# Exploring an antibody interface with mRNA interferase

The target is mRNA interferase: MKKGDVYEVFLDPTLGSEQSGRRPAVIISGDLANTNLNTVIVVPFTTKLKKYHNNLILNPNKKNGLSKKSEAMPIHIRSLAKERLKVKIGTLTVSEMNKIIDGLEKIIKY

The starting antibody Fv is: VH: QVQLVQSGAEVKKPGASVKVSCKAFGYTFTKYYIHWVRQAPGQGLEWVGWIIPKNGDTRYAQKFQGRVTMTRDTSISTAYMELSRLRSDDTAVYYCARDKIGDPLGLDSWGQGTMVTVSS VL: DIQMTQSPSSVSASVGDRVTIACQASQYVDDQLNWYQQRPGKAPQLLIYAADDLASGVPSRFSGSGSGTDFTLTINSLQPEDFATYYCQQDYSERFTFGGGTKLEIK

Modelled complex:
Amino acid sequence: MKKGDVYEVFLDPTLGSEQSGRRPAVIISGDLANTNLNTVIVVPFTTKLKKYHNNLILNPNKKNGLSKKSEAMPIHIRSLAKERLKVKIGTLTVSEMNKIIDGLEKIIKY
Amino acid sequence: QVQLVQSGAEVKKPGASVKVSCKAFGYTFTKYYIHWVRQAPGQGLEWVGWIIPKNGDTRYAQKFQGRVTMTRDTSISTAYMELSRLRSDDTAVYYCARDKIGDPLGLDSWGQGTMVTVSS
Amino acid sequence: DIQMTQSPSSVSASVGDRVTIACQASQYVDDQLNWYQQRPGKAPQLLIYAADDLASGVPSRFSGSGSGTDFTLTINSLQPEDFATYYCQQDYSERFTFGGGTKLEIK
């Protein structure tokens, strides 16, 4: 499991507007943490496009492994047990990862 | 032509084990989950579990935990389900079905089913 | 586990009728709900996936709707070959579950 890897995950049902269910997610945690911890940090995708400002929207391709046009949802960032990551389906580019991280920073900064 | 071909009918005594096979044709075996679903005579569909052929990972319905083992052999595109400590209420048709990884399109192809009869 | 409740358990209708079948999940499943047709003595066949997407080769008289917990399968202009049992199934959780089935009998 490496930063930038896209996995299919099953997120348990949660409350309210929390992102849940069967979906792709990208690992955003650094590889030192990914190697040494039992959890990873992910940003999930949705095919129900919200088109939020600063969210990355990707078309499906062979590299990213997405099946439909998808929006990365940094607001739904989550720590997951590695057992929830079922199968690696693809990888994002460094540029795409930087856009997701930039969007996350804009959410969490003053 | 996507096809899942299952092994033949089995008759077992209570306490025995059964192993059903499911051979995949016409698609890339490692790109799909294989699910097992059973149906007792006159009853509905009951999900037993899935296996990920690519890595061998499994999940089972709670009621089968400890009695079912799902395996695969990717060199021959074949999945297996073994159910142990059989009892009469395990009498059912057992189906395999595929489920696309990363692109959930439902269980879009099913095996023909394997009748397992458990009788004393 | 997520419980799937279908209603009615059986229905009788005439050729040409419109039939609706309901499925309710015990908790939120988004649109991650599938429908299957099973004719007597045959394996189930996928009809609808993702609540409202027709599977390949399925006639347009079949349609699905709903999201969250409440879902409906609709058959417009019922045909004699539609005599079957229909099942809903969620793939939202890693442990899949089926509804109890709805048997459709054609008069």

Binder residues carry H: for the heavy chain or L: for the light chain, and target residues have no prefix. Numbering is sequential along each chain.

The site spans strand residues E8, F10, R22, R23, K86 and V87, and loop residues including D12, S20, G21, K48 and S67. All structures and outcomes here come from computational predictions, not measurements. Each design is made from and compared with the reference, the best design so far.

## 1. L:Q32Y and L:S93Q

In this binder, L:Q32Y with L:S93Q is predicted to boost binding. The tyrosine keeps the glutamine's hydrogen bond to the R22 backbone and also packs against R22. L:Q93 reaches D12, whereas serine only grazed F10, although L:F96 loses its F10 contact. Either larger side chain could explain the gain, and both enter the reference.

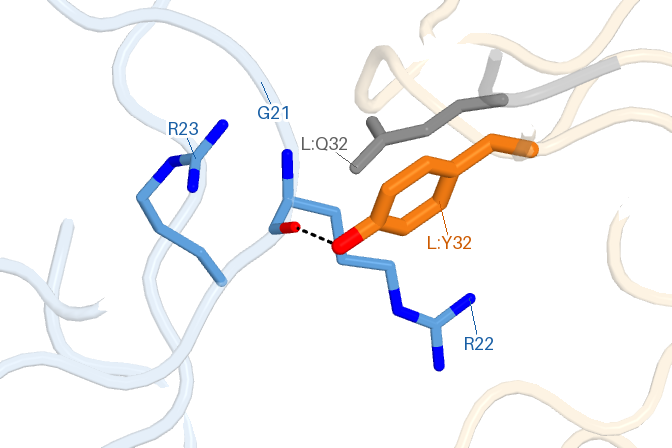
L:Q32Y near G21, R22 and R23, with the old side chain gray, the new one orange and target residues blue. Dashes in these pictures mark polar contacts in a single prediction; only those that persist from model to model count as bonds in the text.

## 2. H:Y33D

Once H:Y33D is introduced, the antibody becomes a much weaker binder in the model. Tyrosine hydrogen-bonds to E8 and packs against F10. Aspartate instead forms a salt bridge with R22, but puts negative charge beside E8. Repulsion and the missing ring probably outweigh the new bridge.

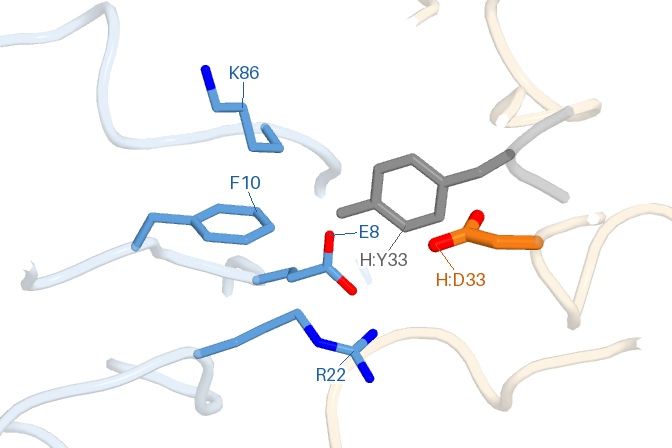
H:Y33D with E8, F10, R22 and K86.

## 3. L:D30L and L:D91N

After L:D30L and L:D91N, the binder is expected to hold the target more loosely than the reference does. The salt bridges from L:D30 to K48 and from L:D91 to R22 vanish, and the neutral replacements make little contact. These basic residues seem to prefer acidic partners, though the mutations' effects cannot be separated.

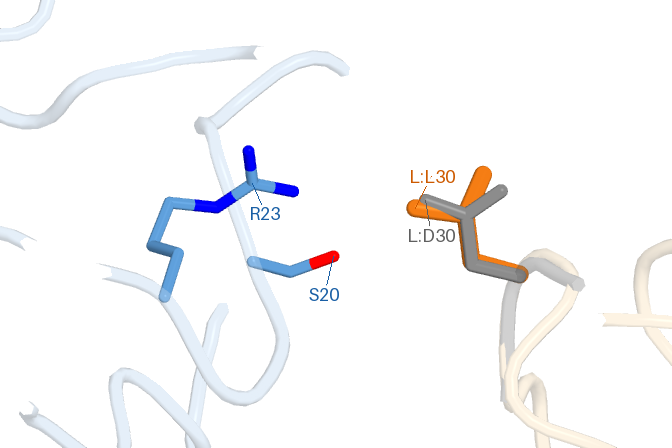
L:D30L near S20 and R23, with the old binder laid onto the new pose.

## 4. L:D30F

Adding L:D30F should make binding much weaker, according to the prediction. This CDR-L1 position trades its K48 salt bridge for packing against S20, while L:Y92 loses its hydrogen bonds to the S20 and R22 backbones. Hydrophobic bulk appears a poor substitute for the charge pair.

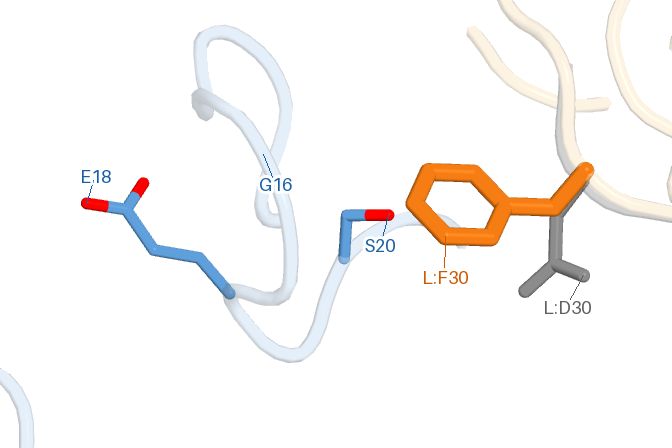
L:D30F near G16, E18 and S20, with the old binder laid onto the new pose.

## 5. L:Y32E and L:E94L

Together, L:Y32E and L:E94L sharply reduce predicted binding. L:E32 pairs with R23 but gives up the tyrosine's packing and hydrogen bond at R22. L:L94 still lies against F10 but cannot keep the salt bridge to K86, and L:D31 loses its bridge to K48. The new charge pair apparently cannot cover these losses.

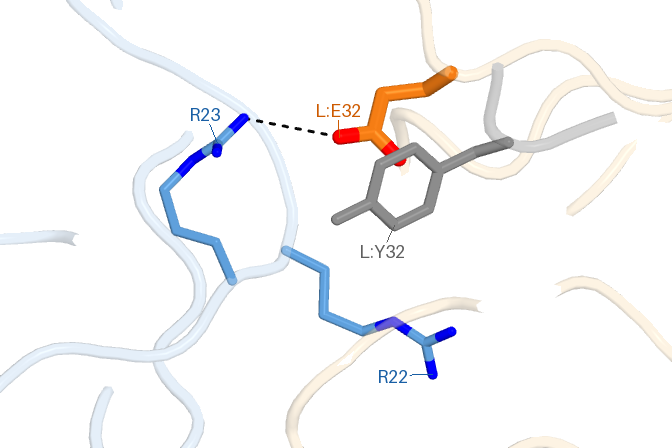
L:Y32E beside R22 and R23.

## 6. H:Y33F and L:Y92Q

With H:Y33F and L:Y92Q, the antibody becomes a weaker binder in the model. Phenylalanine lacks the hydroxyl that bonded to E8. L:Q92 hydrogen-bonds to D12 and S20, but the tyrosine's bonds to the S20 and R22 backbones disappear. Either mutation could be responsible.

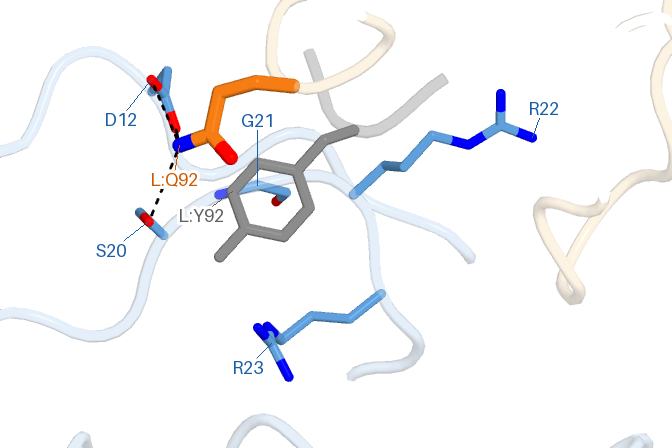
L:Y92Q with D12, S20, G21, R22 and R23.

## 7. H:D103R

After H:D103R, the binder is predicted to hold on about as tightly as the reference does. Arginine keeps the packing against S67 but drops the hydrogen bond. Tolerance of a charge reversal suggests that charge matters little at this CDR-H3 position. The reference keeps its aspartate.

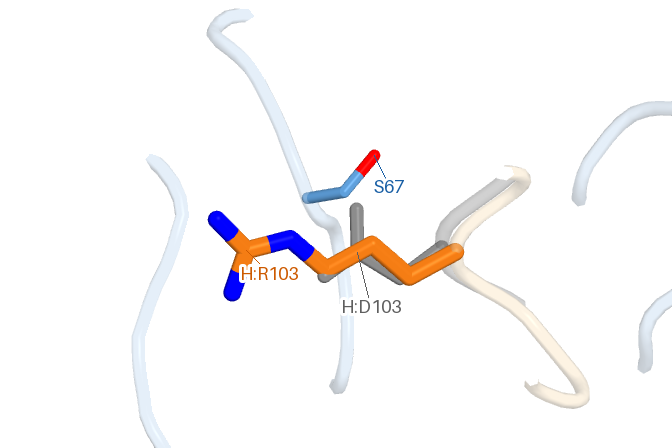
H:D103R beside S67.

## 8. L:E94F

Adding L:E94F is expected to make binding much weaker. Both side chains pack against F10, but only glutamate forms a salt bridge with K86. Neighboring L:Y92 loses its bonds to the target backbone, and L:Q93 leaves D12. This lone mutation suggests that the acid matters, perhaps also by positioning CDR-L3.

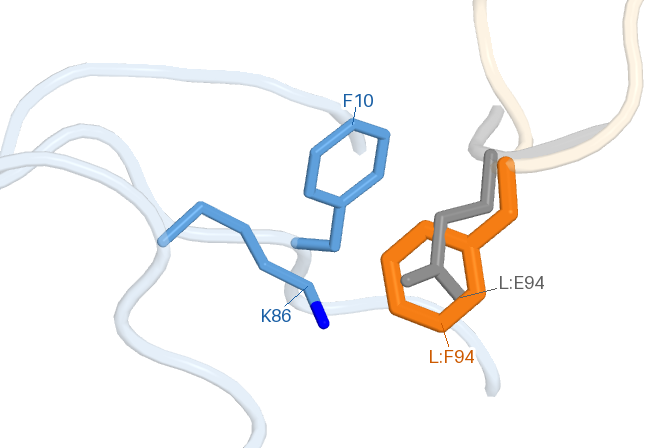
L:E94F with F10 and K86.

## 9. H:I101V

In this binder, H:I101V boosts predicted binding. Valine, one carbon smaller, packs against V87 just as isoleucine does. It may fit more comfortably, but the contacts do not explain the gain. This design becomes the reference.

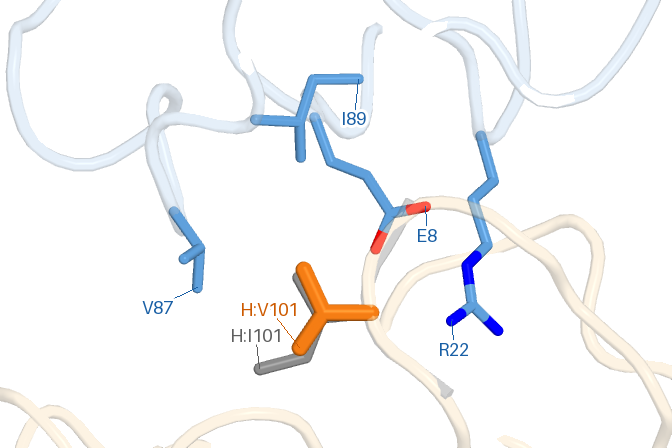
H:I101V with E8, R22, V87 and I89.

## 10. H:I52D and L:Q93S

Once H:I52D and L:Q93S are introduced, the modelled antibody becomes a far weaker binder. In the reference, H:I52 packs against K86 and V87, and L:Q93 against D12. The new complex is too uncertain to read contacts from. Placing a charge beside hydrophobic V87 could be costly, but that remains conjecture.

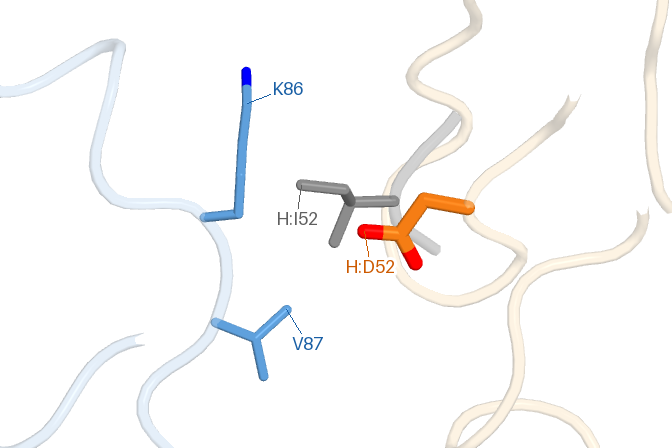
H:I52D with K86 and V87.

## 11. H:V101I and L:E94L

After H:V101I and L:E94L, the binder is expected to hold the target far more loosely than the reference does. The restored isoleucine touches E8 as well as V87, while leucine keeps F10 but forfeits the K86 salt bridge. The binder shifts, separating H:W50 from K86. Undoing design 9 and removing the acid probably both contribute.

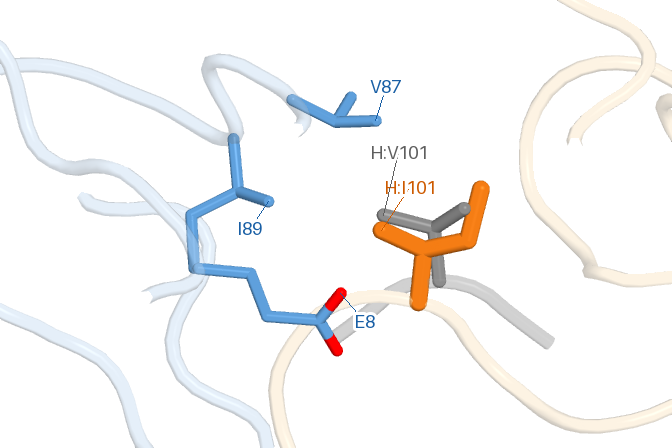
H:V101I with E8, V87 and I89.

## 12. L:Y92K and L:Q93S

Adding L:Y92K and L:Q93S is predicted to weaken binding. Lysine gains a salt bridge with D12 but loses the tyrosine's hydrogen bonds to S20 and R22. Serine no longer reaches D12, and the bridge from L:D91 to R22 breaks. As in design 6, a polar link to D12 does not seem to compensate.

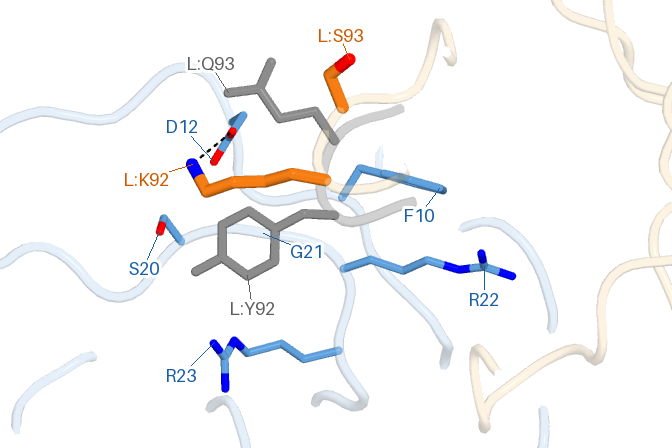
L:Y92K and L:Q93S with F10, D12, S20, G21, R22 and R23.

## 13. H:Y33M and L:Y92S

In this binder, H:Y33M with L:Y92S greatly reduces computed binding. Methionine only brushes E8 and R22, with no hydrogen bond to E8. Serine bonds to D12 in place of the tyrosine's contacts along S20, G21 and R22. The binder changes position, suggesting that one or both tyrosines help to seat it.

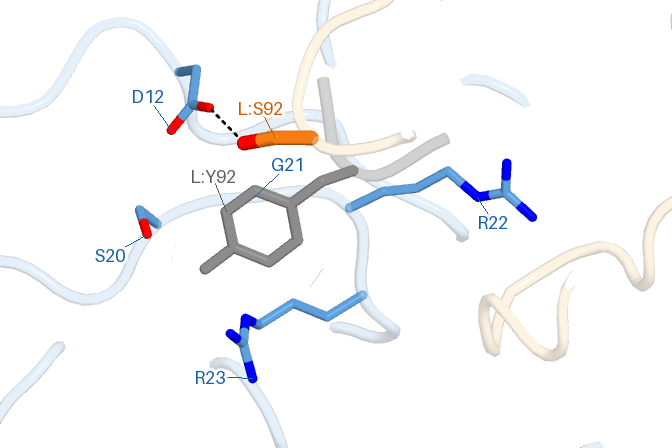
L:Y92S with D12, S20, G21, R22 and R23.

## 14. L:D30I and L:Y92L

With L:D30I and L:Y92L, the antibody is predicted to become a much weaker binder. Isoleucine rests against S20 instead of pairing with K48. Leucine packs against D12 and G21 without the tyrosine's hydrogen bonds, and L:D91 loses its R22 bridge. Nonpolar packing seems ill suited to this polar patch.

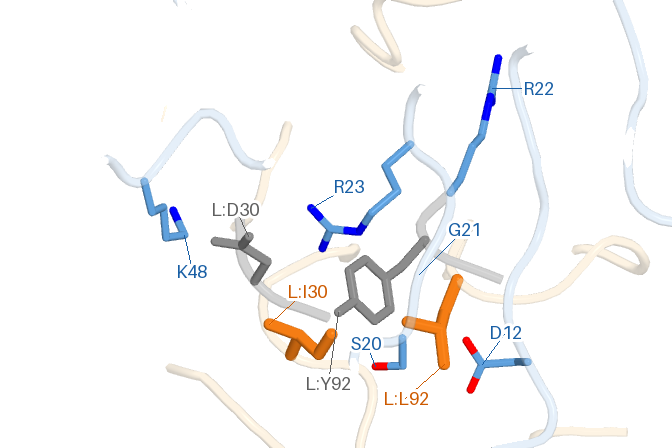
L:Y92L and L:D30I with D12, S20, G21, R22, R23 and K48.

## 15. H:D99L and H:K100L

After H:D99L and H:K100L, the modelled binder holds on far more loosely than the reference does. R22 loses its salt bridge with H:D99 and its hydrogen bond with the H:K100 backbone, and the leucines scarcely reach it. The binder moves, taking H:W50 and H:I52 off K86, so this grip on R22 may steady the wider interface.

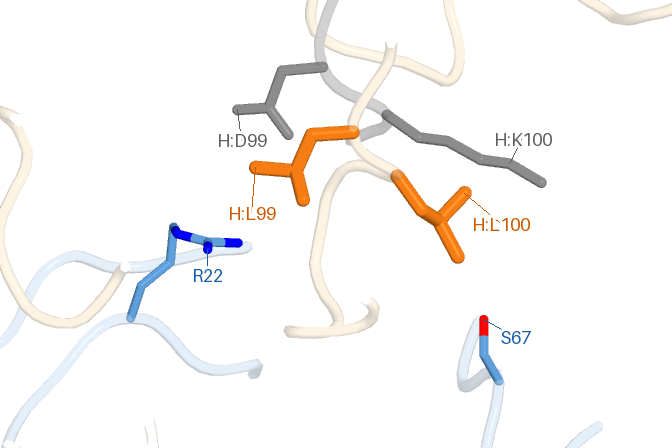
H:K100L and H:D99L with R22 and S67.

## What the target favors

Design 9, carrying L:Q32Y, L:S93Q and H:I101V, is the best overall. It has a confidently modelled interface and is predicted to bind far better than the start.

Its sequence is: VH: QVQLVQSGAEVKKPGASVKVSCKAFGYTFTKYYIHWVRQAPGQGLEWVGWIIPKNGDTRYAQKFQGRVTMTRDTSISTAYMELSRLRSDDTAVYYCARDKVGDPLGLDSWGQGTMVTVSS VL: DIQMTQSPSSVSASVGDRVTIACQASQYVDDYLNWYQQRPGKAPQLLIYAADDLASGVPSRFSGSGSGTDFTLTINSLQPEDFATYYCQQDYQERFTFGGGTKLEIK

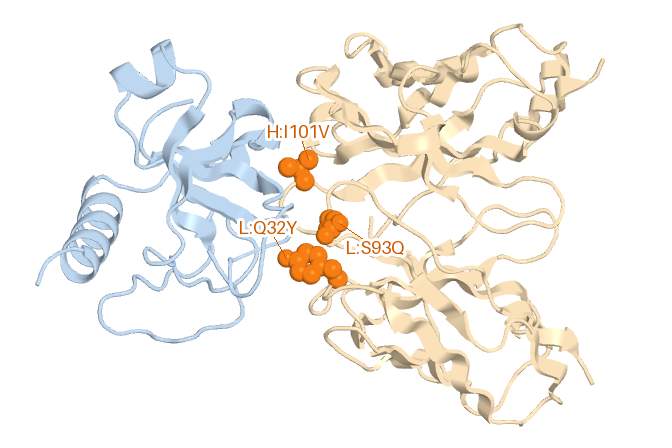
The final complex, with the target pale blue, the binder pale orange and side chains that differ from the start as orange spheres.

The predictions favor acids facing the target's basic residues: L:D30 at K48, L:E94 at K86, and L:D91 and H:D99 at R22. Single mutations support the first two, while the others are changed only in combination.

They also favor tyrosines that make hydrogen bonds: H:Y33 at E8 and, on the evidence of paired mutations, L:Y32 at R22 and L:Y92 along S20 to R22. Valine is preferred to isoleucine at H:101, against V87. H:I52 and L:Q93 look worth keeping, though neither is tested alone, and H:103 accepts aspartate or arginine.

The predictions argue against placing an acid beside E8, replacing salt bridges with hydrophobic side chains, and giving up a tyrosine's contacts for a new charge pair.